Student: I want to learn what makes a small binder better against the copper chaperone PCu(A)C from Boseongicola. These are the two chains, each numbered from its first residue.
Target: MRRILTVAAMLMATSAFADGMSTIKIEDPVMVKAFENARAAGGYMMIMNTGVEDDLLVDVKIEGHMAMIHESREEDGVMRMLHVDAVEVPAERMVAFAPGGFHVMVMGLQPGDLPYGAIVEATLIFDRAGEVPVTFVVSEKGIVGMAREASDKTN
Starting binder: MKRRKTYIGEIKKGDIEILLLIEIDIFDDGTVDFAYRPLEYKGADEKTVKKLMYDFVFSTDFDLN

The predicted pose of the binder on its target:
Amino acid sequence: MRRILTVAAMLMATSAFADGMSTIKIEDPVMVKAFENARAAGGYMMIMNTGVEDDLLVDVKIEGHMAMIHESREEDGVMRMLHVDAVEVPAERMVAFAPGGFHVMVMGLQPGDLPYGAIVEATLIFDRAGEVPVTFVVSEKGIVGMAREASDKTN
Amino acid sequence: MKRRKTYIGEIKKGDIEILLLIEIDIFDDGTVDFAYRPLEYKGADEKTVKKLMYDFVFSTDFDLN
């Protein structure tokens, strides 16, 4: 007389997947307007994924302004700013938004829009992390420290 | 579907003069692509010219209609 106890042990994957999977941190956000009367501005930052899962930045929203993500490239003496549908943000890596690479393009500025020192509230939309608020400060020049080397960690 | 617009830009800054071609592709979903290159320049090295053209793209009032 032996009962076979089939205990279906549910191995619960721990909650590390629920909230800490894609912990997105934004460092050194700056909105650069090259001239006082510029009709567009570039948003730059460092995006750090401290989670254990890869993520995608799929959109950016700035209330009252047209915003999209561009990647700069150079091919055969032609410079390009190409819209991108998504930016990969690998687990435990950082991705730089910097001149010559990725940037937020804000277009359709009118004279007097985004004066230097102004605050720009943006929302980054991530596939996994969801909505991440970012506060840019409008500057004439890029910030010191935006040029972090991210490429060695994202490969 | 896209539309293409072409601009000739001119940058003058002190002794620096740059003539550039700018092409803009405007897509039905409202996104845009830029392509630009120098046609002629003087008074600066290539690195400086590239930086000035980059900044110039942000200064231009593009008609996206």
How does the starting design sit?

Tutor: Mainly through strand 3 and helix 1. On the strand, Phe34 packs against the target's His70, Met81, Met105 and Met107, while Asp33 hydrogen-bonds to the backbone of target His83. On the helix, Lys50 pairs with target Glu74, Tyr54 hydrogen-bonds to target Tyr44, and Phe58 covers target Ala40, Ala41 and Met81. Everything here is computed: models generated the interfaces and a scoring model predicted the binding effects, with nothing measured.

Student: The first trial is Val32Gly, mid-strand 3. Val32's backbone hydrogen-bonds to target His70. Would this variant outcompete the running best?

Tutor: No, it would plausibly lose, and by a wide margin. The backbone bond to His70 survives, so the loss probably reflects the missing side chain: glycine offers no greasy surface and makes a strand more flexible.

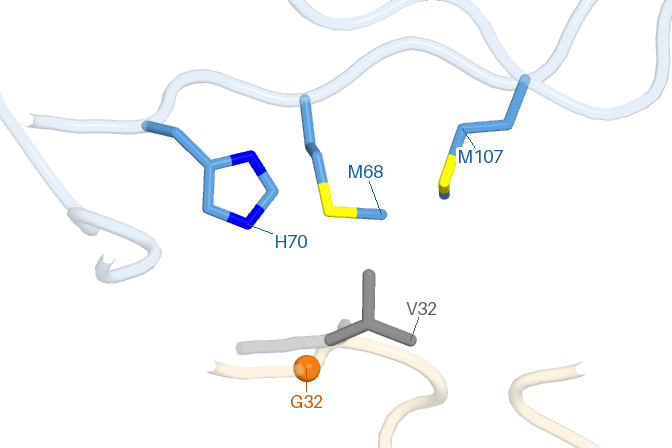
Val32Gly in close-up, with the old side chain gray, the new residue orange and target Met68, His70 and Met107 blue. These views use one predicted model apiece and draw its polar contacts as dashes; the text follows the consensus of the predictions, so the two can differ.

Student: From the same starting design, take Asp33Glu/Tyr54Arg/Phe58Glu. Asp33 holds the backbone of target His83, Tyr54 bonds to Tyr44 and packs on Met81 and Pro99, and Phe58 covers Ala40 through Met81. Claim: this is a better binder than the running best. Agree?

Tutor: Disagree; it is predicted to bind worse. Glu33 keeps the His83 bond, but Arg54 touches only Pro99, and Glu58 swaps its contacts with Ala40, Ala41 and Met81 for a hydrogen bond to Tyr44. Putting charge where aromatic rings met a greasy surface is a likely cost, though the three substitutions can't be separated.

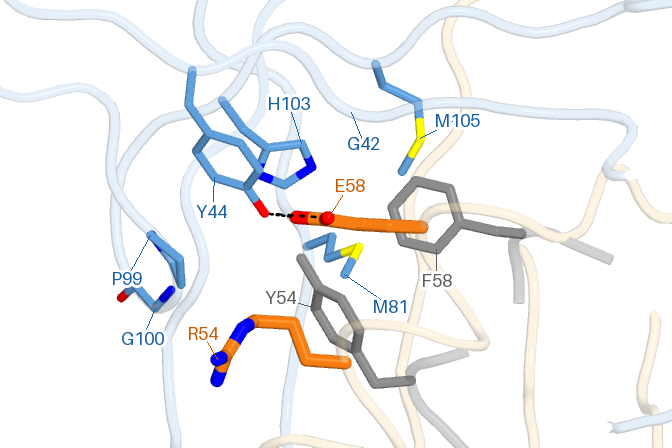
Phe58Glu and Tyr54Arg beside target Gly42, Tyr44, Met81, Pro99, Gly100, His103 and Met105.

Student: Next, Phe27Met/Phe58Trp, again on the starting design. Phe27, on strand 2, has no steady contact; Phe58 is the helix ring we just met. How would you describe the impact on binding?

Tutor: Negative, most likely. Trp58 keeps all of Phe58's contacts, yet Tyr36 and Tyr54 both lose target Met81, and Tyr54 also loses Pro99. The bulkier ring may disturb its neighbors, but Met27 changed too, so the blame stays shared.

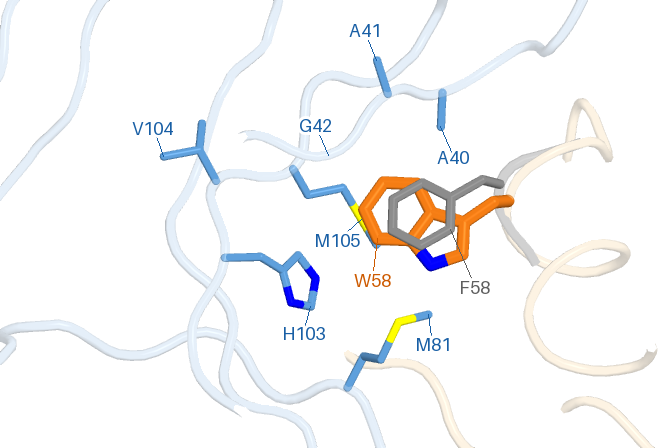
Phe58Trp beside target Ala40, Ala41, Gly42, Met81, His103, Val104 and Met105.

Student: Now Ala35Asn/Tyr54Phe. Ala35, on strand 3, packs on target Arg80; Tyr54 has its hydrogen bond to Tyr44. Is the variant predicted to strengthen or weaken binding?

Tutor: To weaken it, by a large step. Asn35 gains a hydrogen bond to Arg80, and Phe54 still packs on Met81 and Pro99 but can no longer bond to Tyr44. That lost bond is a plausible part of the cost; this pair alone can't say how much.

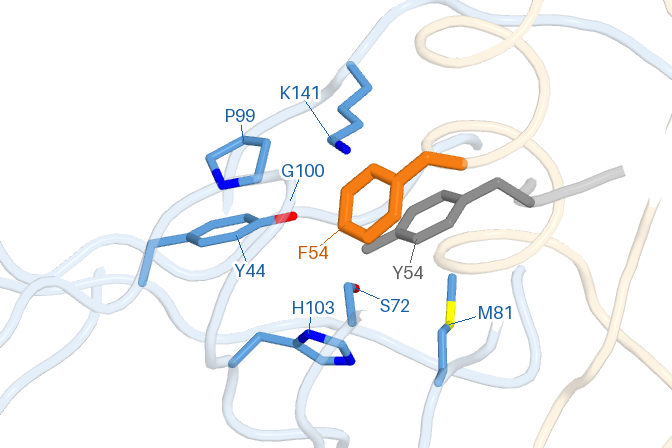
Tyr54Phe beside target Tyr44, Ser72, Met81, Pro99, Gly100, His103 and Lys141.

Student: Phe56Tyr, on helix 1, changes a residue with no steady target contact. Would it outcompete the running best?

Tutor: Yes, plausibly it would, so Tyr56 is carried forward. The contacts don't explain it: Tyr56 touches nothing on the target either, and Phe58 even loses His103.

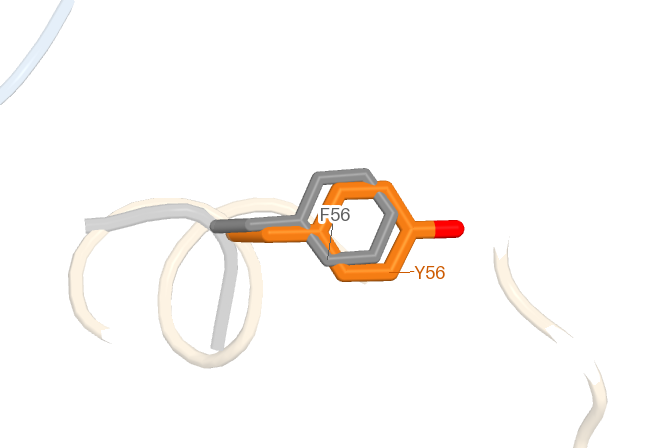
Phe56Tyr on helix 1, with no target residue close enough to be drawn.

Student: On that new running best, try Val32Leu. Val32 now packs on target Met68 and Met107 besides its backbone bond to His70. Claim: the leucine variant binds better. Agree?

Tutor: Disagree; it is expected to bind worse. Leu32 keeps the backbone bond and Met107 but loses Met68, and Phe34 lets go of His70. Leucine is just as greasy, so its different size and shape may be what fits poorly.

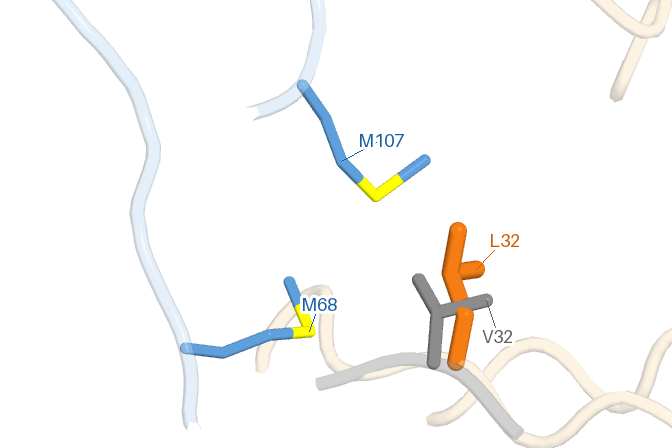
Val32Leu beside target Met68 and Met107.

Student: Phe27Tyr/Lys47Arg comes next. Phe27 packs on target His83, and Lys47, on helix 1, has no steady contact. What is the impact on binding?

Tutor: Negligible, most likely, so the running best stays. Tyr27 still packs on His83 and Arg47 still has no steady contact. Both are conservative: one aromatic ring for another, one positive charge for another.

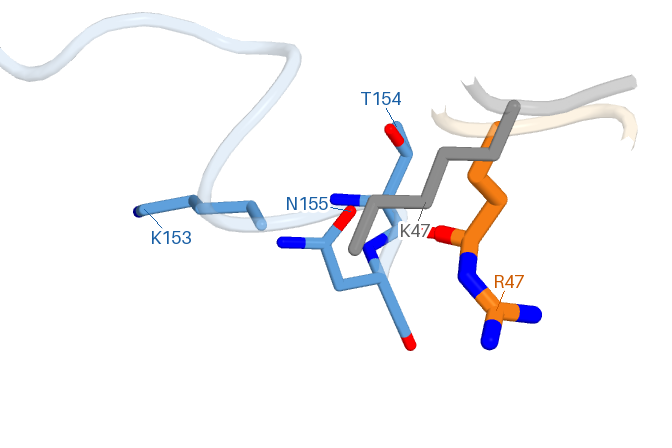
Lys47Arg near target Lys153, Thr154 and Asn155.

Student: Tyr54Phe returns, this time alone. Tyr54 still bonds to target Tyr44 and packs on Met81 and Pro99. Does it strengthen or weaken binding?

Tutor: It is predicted to weaken it. Phe54 keeps Met81 but loses Pro99 and the Tyr44 bond. Only the hydroxyl was removed, so that polar group probably matters. Phe58's backbone bonds to target Arg39 and Ala40 vanish too.

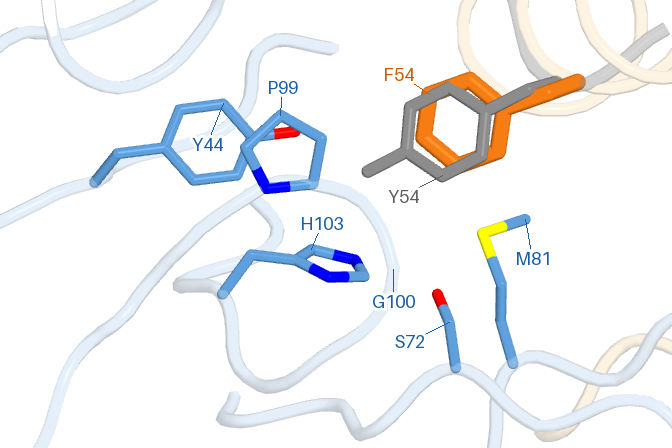
Tyr54Phe, on its own, beside target Tyr44, Ser72, Met81, Pro99, Gly100 and His103.

Student: Then Val32Phe/Ala35Asp, both on strand 3. Val32 packs on Met68 and Met107, and Ala35 on Arg80. Would this pair outcompete the running best?

Tutor: No, plausibly it would lose heavily. Asp35 does form a salt bridge with Arg80, and Phe32 packs on Met66 and Met68, but Met107 is lost and Phe34 drops His70. The larger ring may fit badly at 32; either substitution could be responsible.

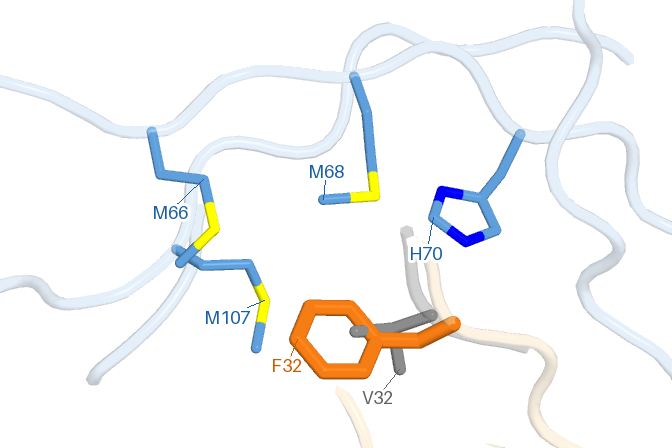
Val32Phe beside target Met66, Met68, His70 and Met107.

Student: What about Phe34Trp? Phe34 packs on His70, Met81, Met105 and Met107, and its backbone pairs with Met81's. Claim: tryptophan here makes a better binder. Agree?

Tutor: Disagree; the prediction is weaker binding. Trp34 keeps the backbone pairing, Met81 and Met107, but loses His70 and Met105, and Tyr54's bond to Tyr44 disappears as well. Both side chains are aromatic, so the extra bulk is the likelier problem.

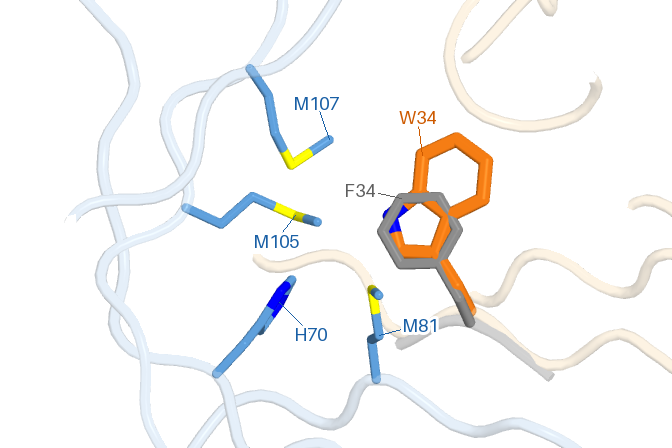
Phe34Trp beside target His70, Met81, Met105 and Met107.

Student: Val32Gly again, now on the Tyr56 background, where Val32 touches Met68 and Met107. What is its impact?

Tutor: Negative, most likely, and large once more. Only the backbone bond to His70 remains. Losing the greasy contact with two methionines is a reasonable explanation.

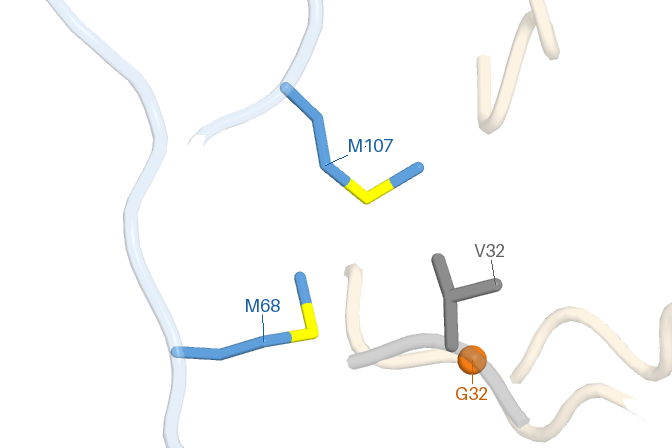
Val32Gly on the Tyr56 background, beside target Met68 and Met107.

Student: Val32Lys/Phe58Gln changes that position together with the helix ring, which packs on Ala40, Ala41, Gly42, Met81 and Met105. Is binding strengthened or weakened?

Tutor: Neither; predicted binding stays about the same. Lys32 keeps the backbone bond and Met107. Gln58 gives up most of the greasy contacts and its backbone bonds, but hydrogen-bonds to Tyr44 and touches His103. New polar contacts may offset lost packing, though the pair hides each one's share.

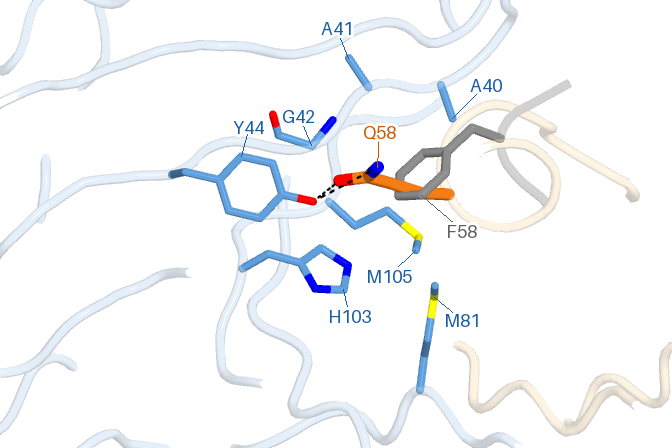
Phe58Gln beside target Ala40, Ala41, Gly42, Tyr44, Met81, His103 and Met105.

Student: Asp33Met, alone. Asp33 packs on Leu82 and hydrogen-bonds to both the backbone and the side chain of target His83. Would methionine outcompete it?

Tutor: No, it would plausibly lose by a wide margin. Met33 packs on Leu82 and His83 but makes neither hydrogen bond. Greasy contact apparently doesn't replace a charged, hydrogen-bonding side chain here.

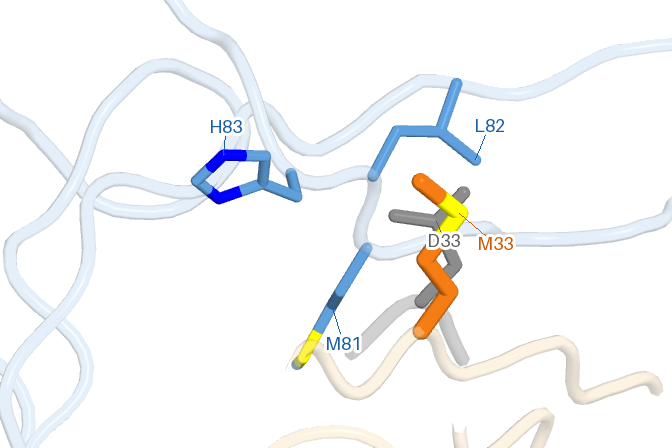
Asp33Met beside target Met81, Leu82 and His83.

Student: Thr31Lys/Tyr36Phe, at two more strand 3 positions. Thr31 packs on His83; Tyr36 pairs backbones with Met79 and packs on Met79 and Met81. Claim: this is the better binder. Agree?

Tutor: Agree, it is predicted to bind better, and both substitutions are carried forward. Lys31 reaches Met68 as well as His83, which its longer chain may allow. Phe36 keeps the backbone pairing and Met79 but not Met81. Neither can be credited alone.

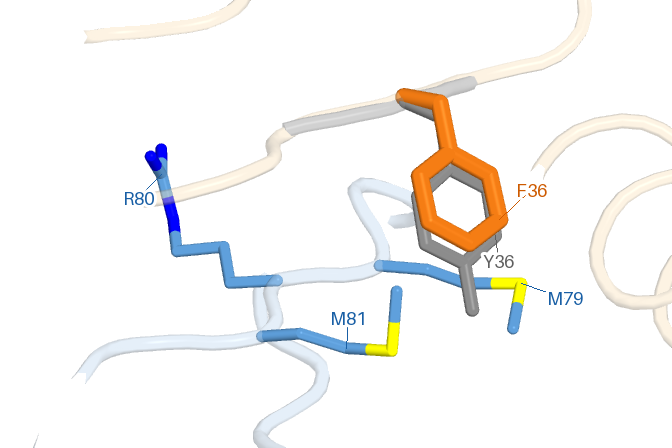
Tyr36Phe beside target Met79, Arg80 and Met81.

Student: On that running best, Val32Gly/Phe58Met. Val32 has its backbone bond and Met107; Phe58 packs on Ala40, Ala41, Met81 and Met105, with backbone bonds to Arg39 and Ala40. What is the impact?

Tutor: Negligible, most likely, so neither is kept. Gly32 retains the bond to His70, and Met58 packs on Met81, His103 and Met105. Glycine cost a lot before; here flexible, greasy Met58 may compensate, or the newer background may be more forgiving.

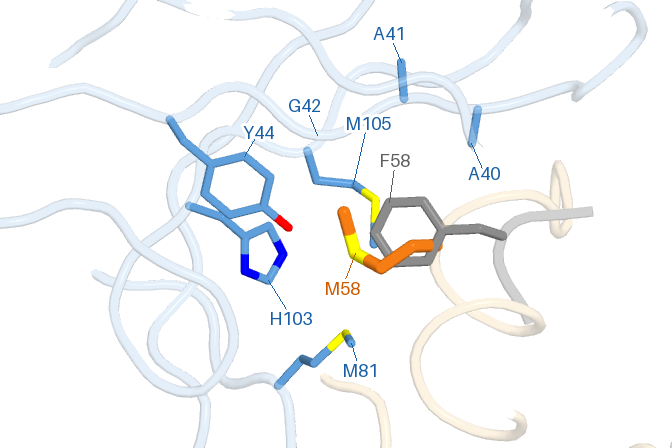
Phe58Met beside target Ala40, Ala41, Gly42, Tyr44, Met81, His103 and Met105.

Student: And the same pair plus Tyr7Gln, a strand 1 residue with no steady contact, on the same running best? Stronger or weaker?

Tutor: Predicted to strengthen binding, so all three are carried forward. Gly32 and Met58 make the same contacts as in the previous trial, and Gln7 touches nothing on the target. The added gain therefore goes with Tyr7Gln in this setting, but the contacts don't show why.

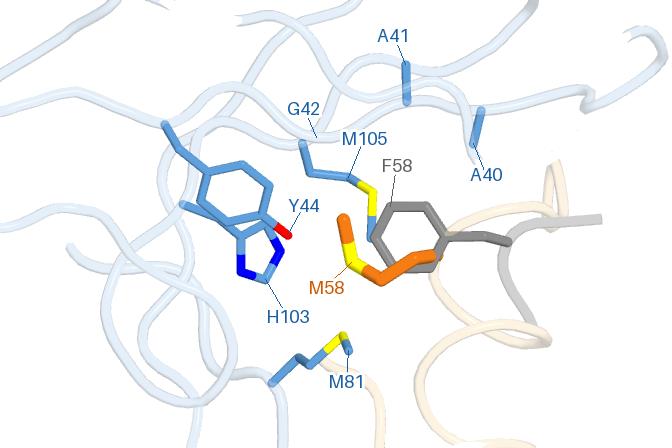
Phe58Met, in the variant that also carries Tyr7Gln, beside target Ala40, Ala41, Gly42, Tyr44, Met81, His103 and Met105.

Student: So where does that leave us?

Tutor: This last variant is the overall best, predicted to bind far better than the start. It carries Tyr7Gln, Thr31Lys, Val32Gly, Tyr36Phe, Phe56Tyr and Phe58Met.
Final binder: MKRRKTQIGEIKKGDIEILLLIEIDIFDDGKGDFAFRPLEYKGADEKTVKKLMYDYVMSTDFDLN

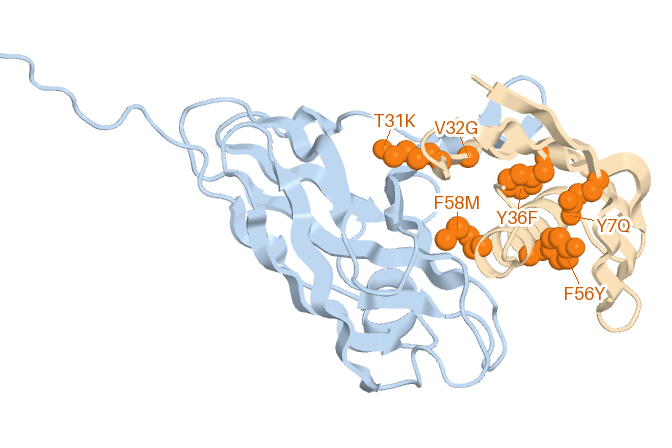
The whole final complex, with the target pale blue, the binder pale orange and the side chains that differ from the start as orange spheres.

Student: What does this target want from a binder?

Tutor: The predictions favor a greasy strand and helix face against the target's methionines, with polar groups at a few fixed points. At 33, keep aspartate for His83; methionine fares much worse. At 34, keep phenylalanine, since tryptophan loses contacts. At 54, keep tyrosine, whose hydroxyl reaches Tyr44. Lys50 pairs with Glu74 throughout, though it was never varied.

Position 32 depends on context. Leucine and, on earlier backgrounds, glycine weaken binding, yet glycine is tolerated alongside Met58. At 58, methionine serves in the best design, while glutamate and tryptophan appear only in weaker combinations. At 35, asparagine and aspartate also appear only in losing pairs, so a new polar contact with Arg80 is no guarantee of a gain. Lysine at 31 and phenylalanine at 36 are favored together. Finally, residues away from the interface, such as 7 and 56, can matter for reasons the contacts don't reveal.